Client: The target is an acyl carrier protein from Cyanophyceae, and its signature residue is the serine of the DSL motif, where such proteins normally carry their phosphopantetheine arm. The binder is a nanobody, numbered sequentially rather than by an antibody scheme.

The target sequence is: MSNQPLTTLEKSTITSEIVSLILANVRDIAEEQDIEISDNLDENTPLFGKHGLFDSLGLVSLVVAVEEAIADKYGVTVSLADEKAMSQKHSPYRNISSLAEYASSLIPTET

The starting nanobody is: QVQLQESGGGLVQAGGSLRLSCAASGNSDDLKNMGWYRQAPGKEREFVAAIDEEGLELYADSVKGRFTISRDNAKNTVYLQMNSLKPEDTAVYYCASGGLSYWGQGTQVTVSS

The two are predicted to dock like this:
């Protein structure tokens, strides 16, 4: 019971932490761009596309801010808007959860 | 299952233009992110451009400003408009689905000086 792989628990924790980082940055950028957001903002909130909060400029701003937050918190440099991201089966930019899962996949669990 | 079929390749002089098409069929979940790759003789396959379901575009630095990716979701078709072509653009161009699990047969583009 207590012998579950640490990497599995660490990955789940990292994903949850990245969701929180993204939520905070979504609020900051929405405020900067005068985008009204509800108090019910959560990990299912769409980021880009037909129902998304941001246009392409807002999305780029968010990605840069999240990359910086990840570097600050985890000590790793990741790119969230490159050919690897765009070659995923599903877009990482659909909602906060999908971006967090993609970003988490780029963070080493054995540091 | 996914099937991808490229068309529109050919021989063109430097400075010219071509438009590639990629007709796609199959499971819609596998056709959300789509991209173009190319491989010149003796070189590794390289990324050219990608487009997601919502129309977000990404380009390799070597083609920015010259190539435009687009899609028509009603036709399940992705396009690559290639302008200001250079001899270095000569390659076989491949369409690929997201996850890089499905590839077309490729279409030859040859740019003569």
């Amino acid at each position: 019971m207590s012998n579950q792989p640490l990497t599995t628990l660490e990955k789940s924790t990292i994903t949850s932490e990245i969701v929180s980082l993204i939520l905070a940055n979504v609020r900051d950028i929405a405020e900067e761009q005068d985008i009204e957001i509800s108090d019910n903002l959560d990990e299912n909130t769409p980021l880009f596309g037909k129902h998304g909060l941001f246009d392409s400029l807002g999305l780029v701003s968010l990605v840069v801010a999240v990359e910086e937050a990840i570097a600050d918190k985890y000590g790793v440099t990741v790119s969230l808007a490159d050919e690897k991201a765009m070659s995923q089966k599903h877009s990482p930019y659909r909602n906060i959860s999908s971006l967090a899962e993609y970003a988490s996949s780029l963070i080493p669990t054995e540091t | 299952q996914v099937q991808l079929q490229e068309s529109g390749g050919g021989l063109v002089q430097a400075g010219g233009s071509l438009r590639l098409s990629c007709a796609a069929s199959g499971n819609s979940d596998d056709l959300k992110n789509m991209g173009w790759y190319r491989q010149a003789p003796g070189k590794e396959r390289e990324f050219v451009a990608a487009i997601d379901e919502e129309g977000l575009e990404l380009y390799a630095d070597s083609v920015k400003g010259r190539f435009t990716i687009s899609r028509d979701n009603a036709k399940n078709t992705v396009y690559l408009q290639m302008n200001s072509l250079k001899p270095e653009d000569t390659a076989v161009y491949y369409c690929a689905s997201g996850g890089l699990s499905y590839w077309g047969q490729g279409t030859q583009v040859t740019v003569s000086s």

Consultant: Every structure and effect on binding here is a model's prediction, plausible but never measured. At the start, the nanobody's CDR1 lies against the target loop around K89 and H90, CDR2 reaches across F48, M86 and Y93, and CDR3 meets S87. Each candidate is compared with the reference, meaning the best design so far.

Client: What happens with L100G, in CDR3?

Consultant: It ranks worse. The nanobody's L100 rests against the target's S87, whereas with glycine there is no reliable model of the complex. Losing the side chain may both remove that support and loosen the short loop.

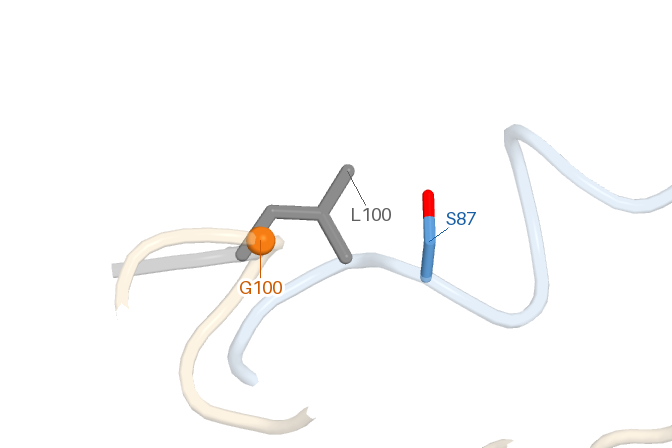
L100G beside target S87, with the old side chain in gray, the new one in orange and target residues in blue. Only one of the repeated predictions is pictured each time, with dashes for its possible hydrogen bonds; the text counts only contacts that most of the models share.

Client: And N33H, in CDR1?

Consultant: This edit is predicted to diminish binding. Histidine keeps the asparagine's hydrogen bond to the target's Q88 backbone and adds contact with M86, H90 and S91. However, the nanobody's D29 loses its bonds to K89 and H90, and its D52 no longer hydrogen-bonds to S91. The larger ring may disturb more than it contributes.

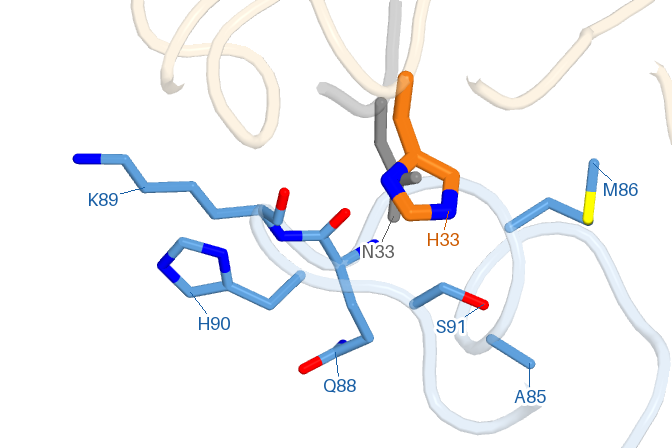
N33H with target M86, Q88, H90 and S91.

Client: How does L56H fare, in CDR2?

Consultant: It ranks worse. Leucine sits against the target's F48, L59 and Y93, a largely hydrophobic patch. Histidine touches the same residues and M86 as well, while the nanobody's E54 loses a hydrogen bond to the target's K50 backbone. Burying polar ring nitrogens on this greasy surface probably carries a cost.

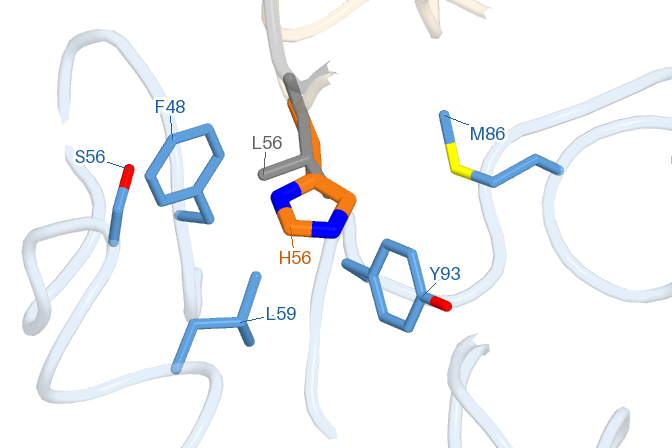
L56H with target F48, L59, M86 and Y93.

Client: What about A50F, at the start of CDR2?

Consultant: That is predicted to be strongly deleterious. Alanine's methyl group lies against the target's M86, and phenylalanine leaves the nanobody without a dependable placement. Methionine often welcomes aromatic neighbors, so the likely problem is lack of room.

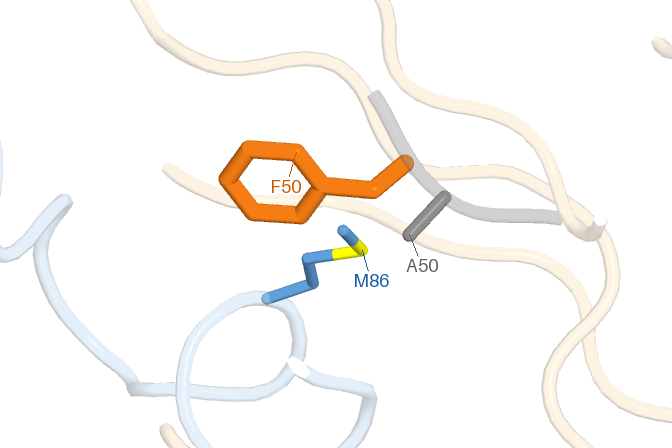
A50F beside target M86.

Client: What does D52F do, also in CDR2?

Consultant: It is predicted to boost binding greatly, and it becomes the reference. Aspartate touches and hydrogen-bonds to the target's S91, whereas phenylalanine spreads across A85, M86, S91, P92 and Y93. The nanobody's E54 takes over hydrogen bonding to S91, though D29 and N33 lose polar links to the target loop. Covering this mostly nonpolar surface with a ring instead of a charge apparently outweighs those losses.

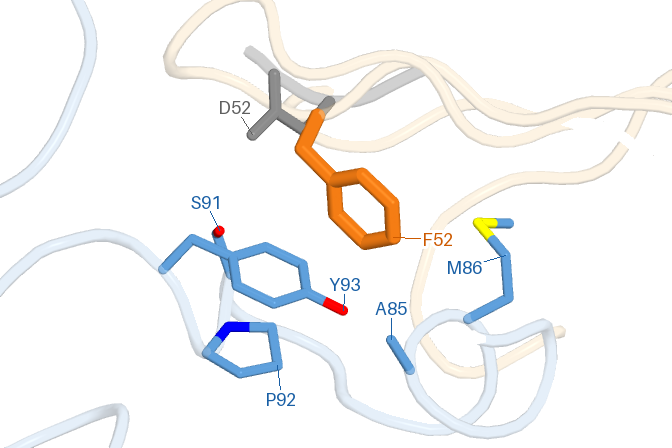
D52F with target A85, M86, S91, P92 and Y93.

Client: With F52 in place, how is G55S, in the CDR2 turn?

Consultant: It ranks worse. Glycine only grazes the target's F48, and serine does little more, brushing F48 and S56. Nearby, the nanobody's E54 gives up its contacts with F48 and S91 to E53, and F52 slips off S91. This rearrangement suggests that the turn relies on glycine's backbone freedom.

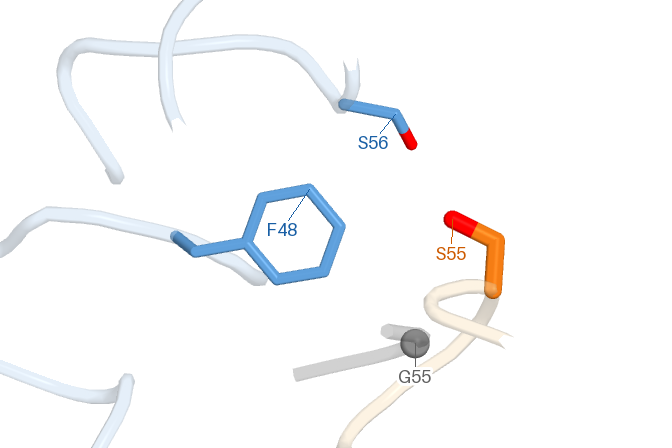
G55S near target F48 and S56.

Client: And A50Y?

Consultant: The candidate ranks far worse. Alanine's contact with the target's M86 gives way to a complex that cannot be modelled with confidence, just as with phenylalanine. Both results point to a space too tight for an aromatic ring.

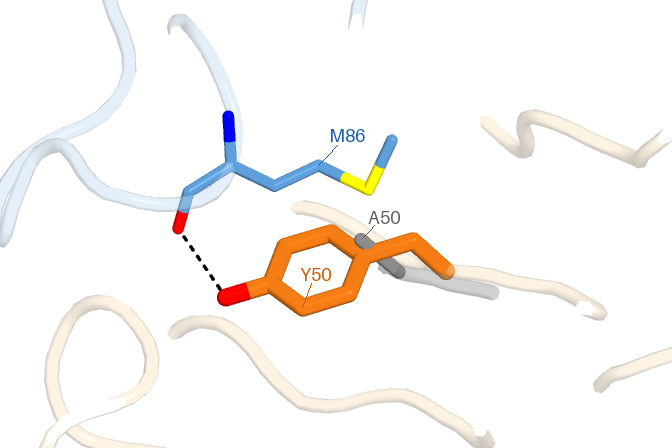
A50Y beside target M86.

Client: What is the prediction for E54N, in CDR2?

Consultant: It is expected to diminish binding sharply. In the reference, glutamate lies along the target's F48, Y93 and R94, and hydrogen-bonds to S91 and the R94 backbone. Asparagine yields no trustworthy arrangement. Being shorter and uncharged, it may be unable to make the same links.

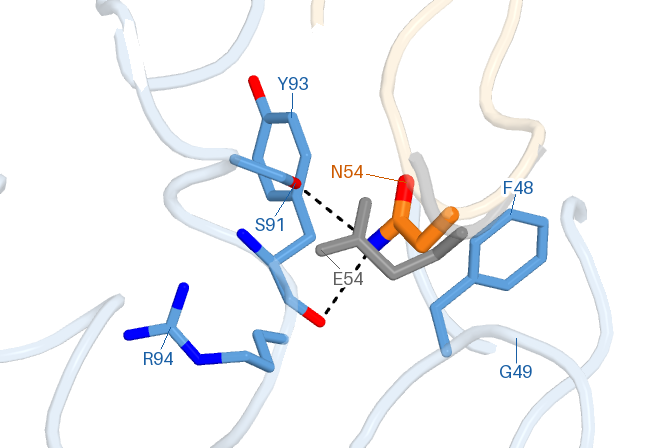
E54N with target F48, S91, Y93 and R94.

Client: How about D30H, in CDR1?

Consultant: That is predicted to be neutral, so it is not carried forward. Aspartate has only a glancing contact with the target's K89 in this reference, while histidine settles against it. The nanobody's E53 also gains a salt bridge to R94. Why these additions bring no benefit is unclear, though exposed contacts often contribute little.

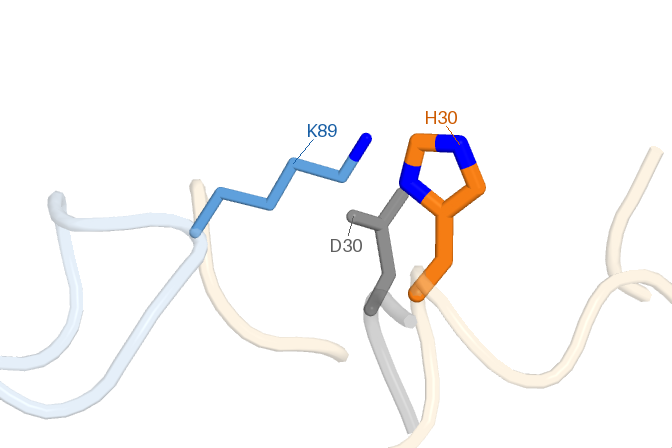
D30H beside target K89.

Client: What comes of F52W?

Consultant: It ranks far worse. Tryptophan still touches the target's A85, M86, S91 and Y93, but loses P92. That change alone seems modest for so large a drop, and the wider double ring may simply fit the hollow poorly.

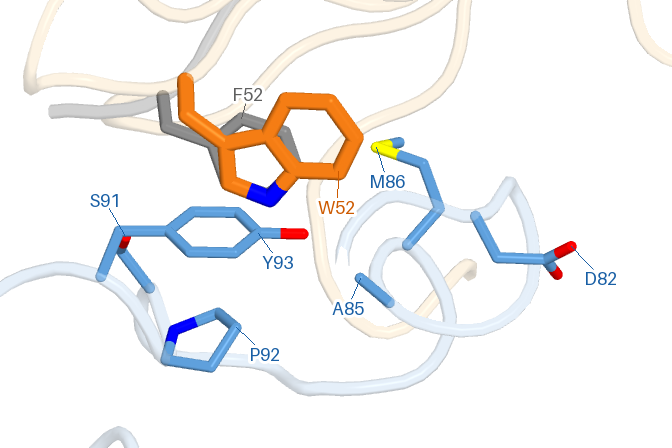
F52W with target A85, M86, S91, P92 and Y93.

Client: And F52Y?

Consultant: The edit is predicted to be deleterious. Tyrosine keeps most of phenylalanine's contacts and adds a hydrogen bond to the target's M86 backbone, but it too loses P92. Accommodating the hydroxyl may shift the ring, and the new bond apparently does not compensate.

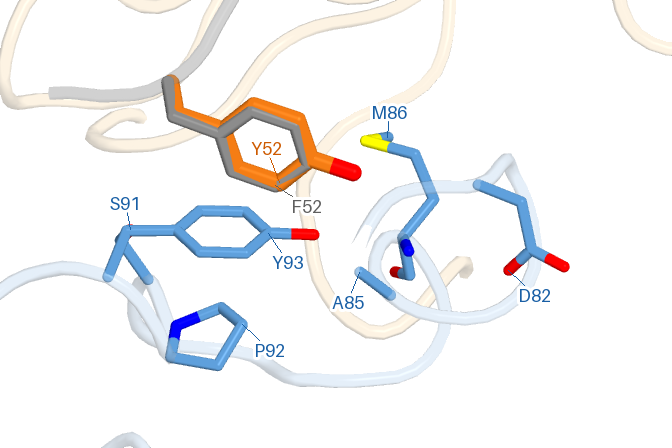
F52Y with target A85, M86, S91, P92 and Y93.

Client: Where does L56I rank?

Consultant: About level with the reference, which stays as it is. Isoleucine meets the target's F48, L59 and Y93 just as leucine does. The patch seems indifferent to branching when size and hydrophobic character are preserved.

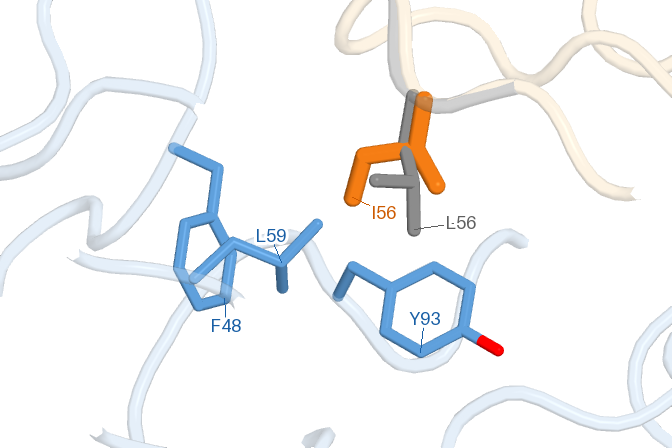
L56I with target F48, L59 and Y93.

Client: What about F52L?

Consultant: It is predicted to diminish binding. Leucine holds on to the target's S91 and Y93 but no longer covers A85, M86 or P92. The nanobody's N33 and E53 pick up hydrogen bonds to the target loop, evidently without making up the difference. Hydrophobic character seems insufficient here without the ring's breadth.

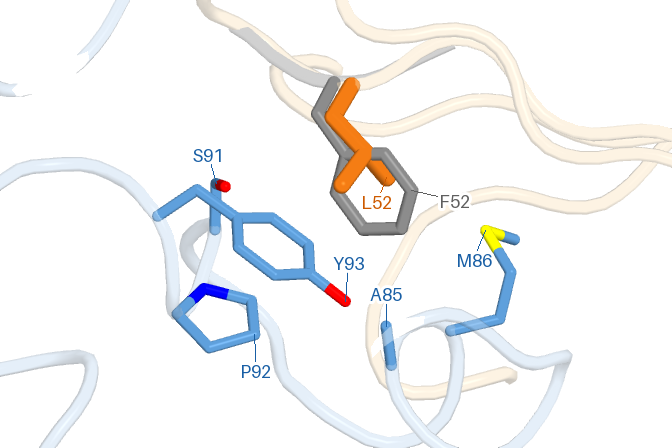
F52L with target A85, M86, S91, P92 and Y93.

Client: How does L56F do?

Consultant: It is predicted to be beneficial, and D52F/L56F becomes the reference. Phenylalanine retains leucine's contacts with the target's F48, L59 and Y93, and extends to V60. The nanobody's N33 regains its hydrogen bond to the Q88 backbone, while F52 loses touch with M86. A larger, wholly nonpolar side chain probably covers this patch more fully.

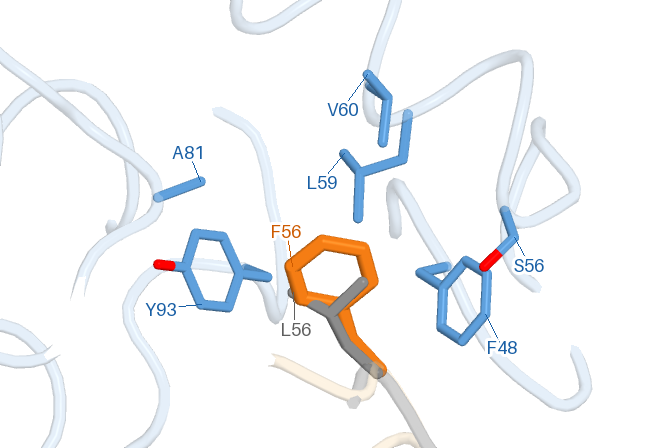
L56F with target F48, L59, V60 and Y93.

Client: And L58F, further along CDR2?

Consultant: This candidate ranks worse. Leucine and phenylalanine both lie against the target's A81 and D82, so the contacts do not explain the drop. The ring finds no new partner, and extra bulk beside an aspartate may be unhelpful.

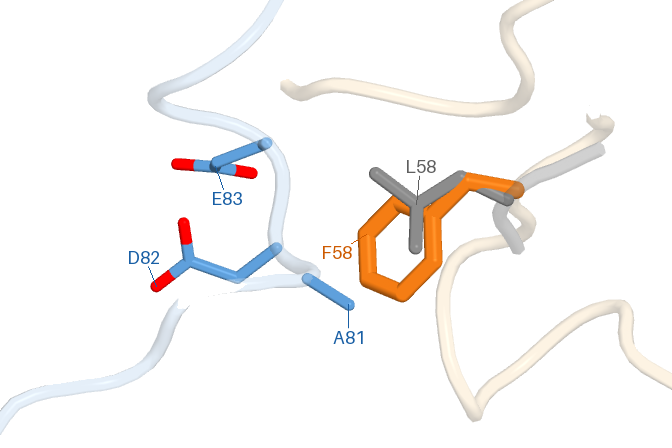
L58F with target A81, D82 and E83.

Client: What follows from E54P?

Consultant: A large loss of binding is predicted. Glutamate lies against the target's F48 and Y93 and hydrogen-bonds to S91, whereas proline scarcely reaches F48. The nanobody's N33 also loses a hydrogen bond to the K89 backbone. As with asparagine, glutamate's reach and carboxylate are probably missed, and proline may strain the turn besides.

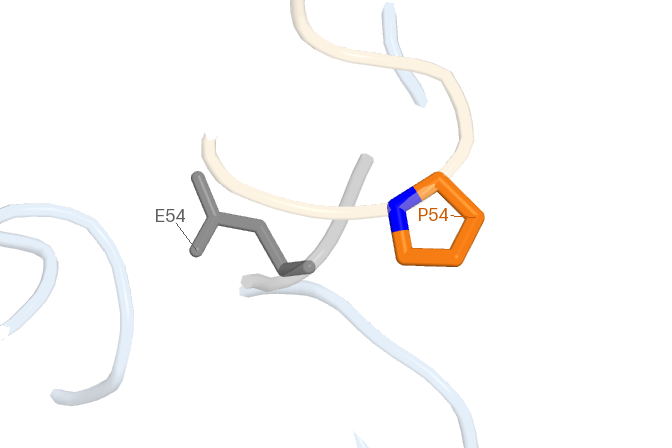
E54P, with the old binder laid onto the new pose and no target residue near enough to be drawn.

Client: How does F56Q compare?

Consultant: It ranks worse. Glutamine stays against the target's F48, L59 and Y93 but loses V60, and the nanobody's N33 drops its hydrogen bond to the Q88 backbone. Together with the histidine result, this suggests that polar groups suit the patch poorly even when they reach it.

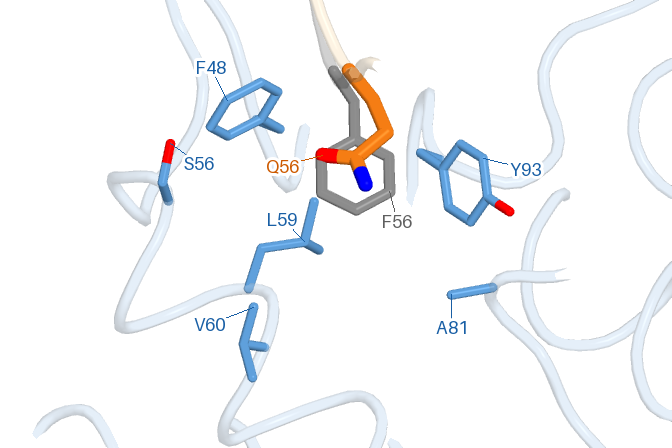
F56Q with target F48, L59, V60 and Y93.

Client: And F52Y, now that position 56 is phenylalanine?

Consultant: Here it is predicted to be strongly deleterious. Tyrosine keeps the target's A85, S91 and Y93 and adds M86, but again loses P92, and this time makes no hydrogen bond to the M86 backbone. An unsatisfied hydroxyl could explain why the penalty is larger than before.

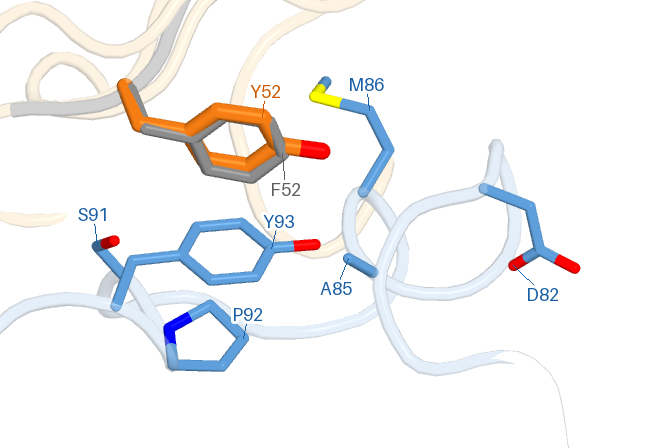
F52Y in the F56 background, with target A85, M86, S91, P92 and Y93.

Client: Which design comes out best overall?

Consultant: The one carrying D52F/L56F. It ranks far better than the start, and its interface is predicted with confidence.

Its sequence is: QVQLQESGGGLVQAGGSLRLSCAASGNSDDLKNMGWYRQAPGKEREFVAAIFEEGFELYADSVKGRFTISRDNAKNTVYLQMNSLKPEDTAVYYCASGGLSYWGQGTQVTVSS

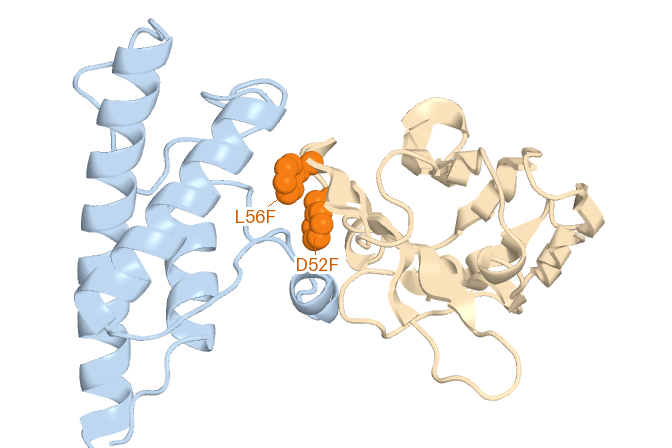
The whole final complex, with the target in pale blue, the nanobody in pale orange and the D52F/L56F side chains as orange spheres.

Client: So what does this target want from a binder?

Consultant: The predictions favor nonpolar rings at two positions in CDR2. Nanobody position 52 is the more exacting, facing the target's A85, S91, P92 and Y93. Phenylalanine is the only residue tried that contacts P92, and it ranks above aspartate, leucine, tyrosine and tryptophan. Position 56 faces the target's F48, L59, V60 and Y93, where phenylalanine does best, leucine and isoleucine come next, and polar histidine and glutamine are disfavored.

Around those rings, the predictions favor keeping the nanobody's E54 for its reach to F48, S91 and Y93, G55 in the turn, and a small A50 against M86. Leucine is preferred to phenylalanine at 58 and to glycine at 100. N33 and the backbone of G99 supply hydrogen bonds to the target's backbone around Q88, while position 30 accepts either aspartate or histidine.

The things to avoid, by these predictions, are aromatic bulk at 50 or 58, histidine at 33, asparagine or proline at 54, and polar groups at 52 or 56. An extra contact or hydrogen bond is not enough in itself: the side chain has to match the size and polarity of the surface it covers.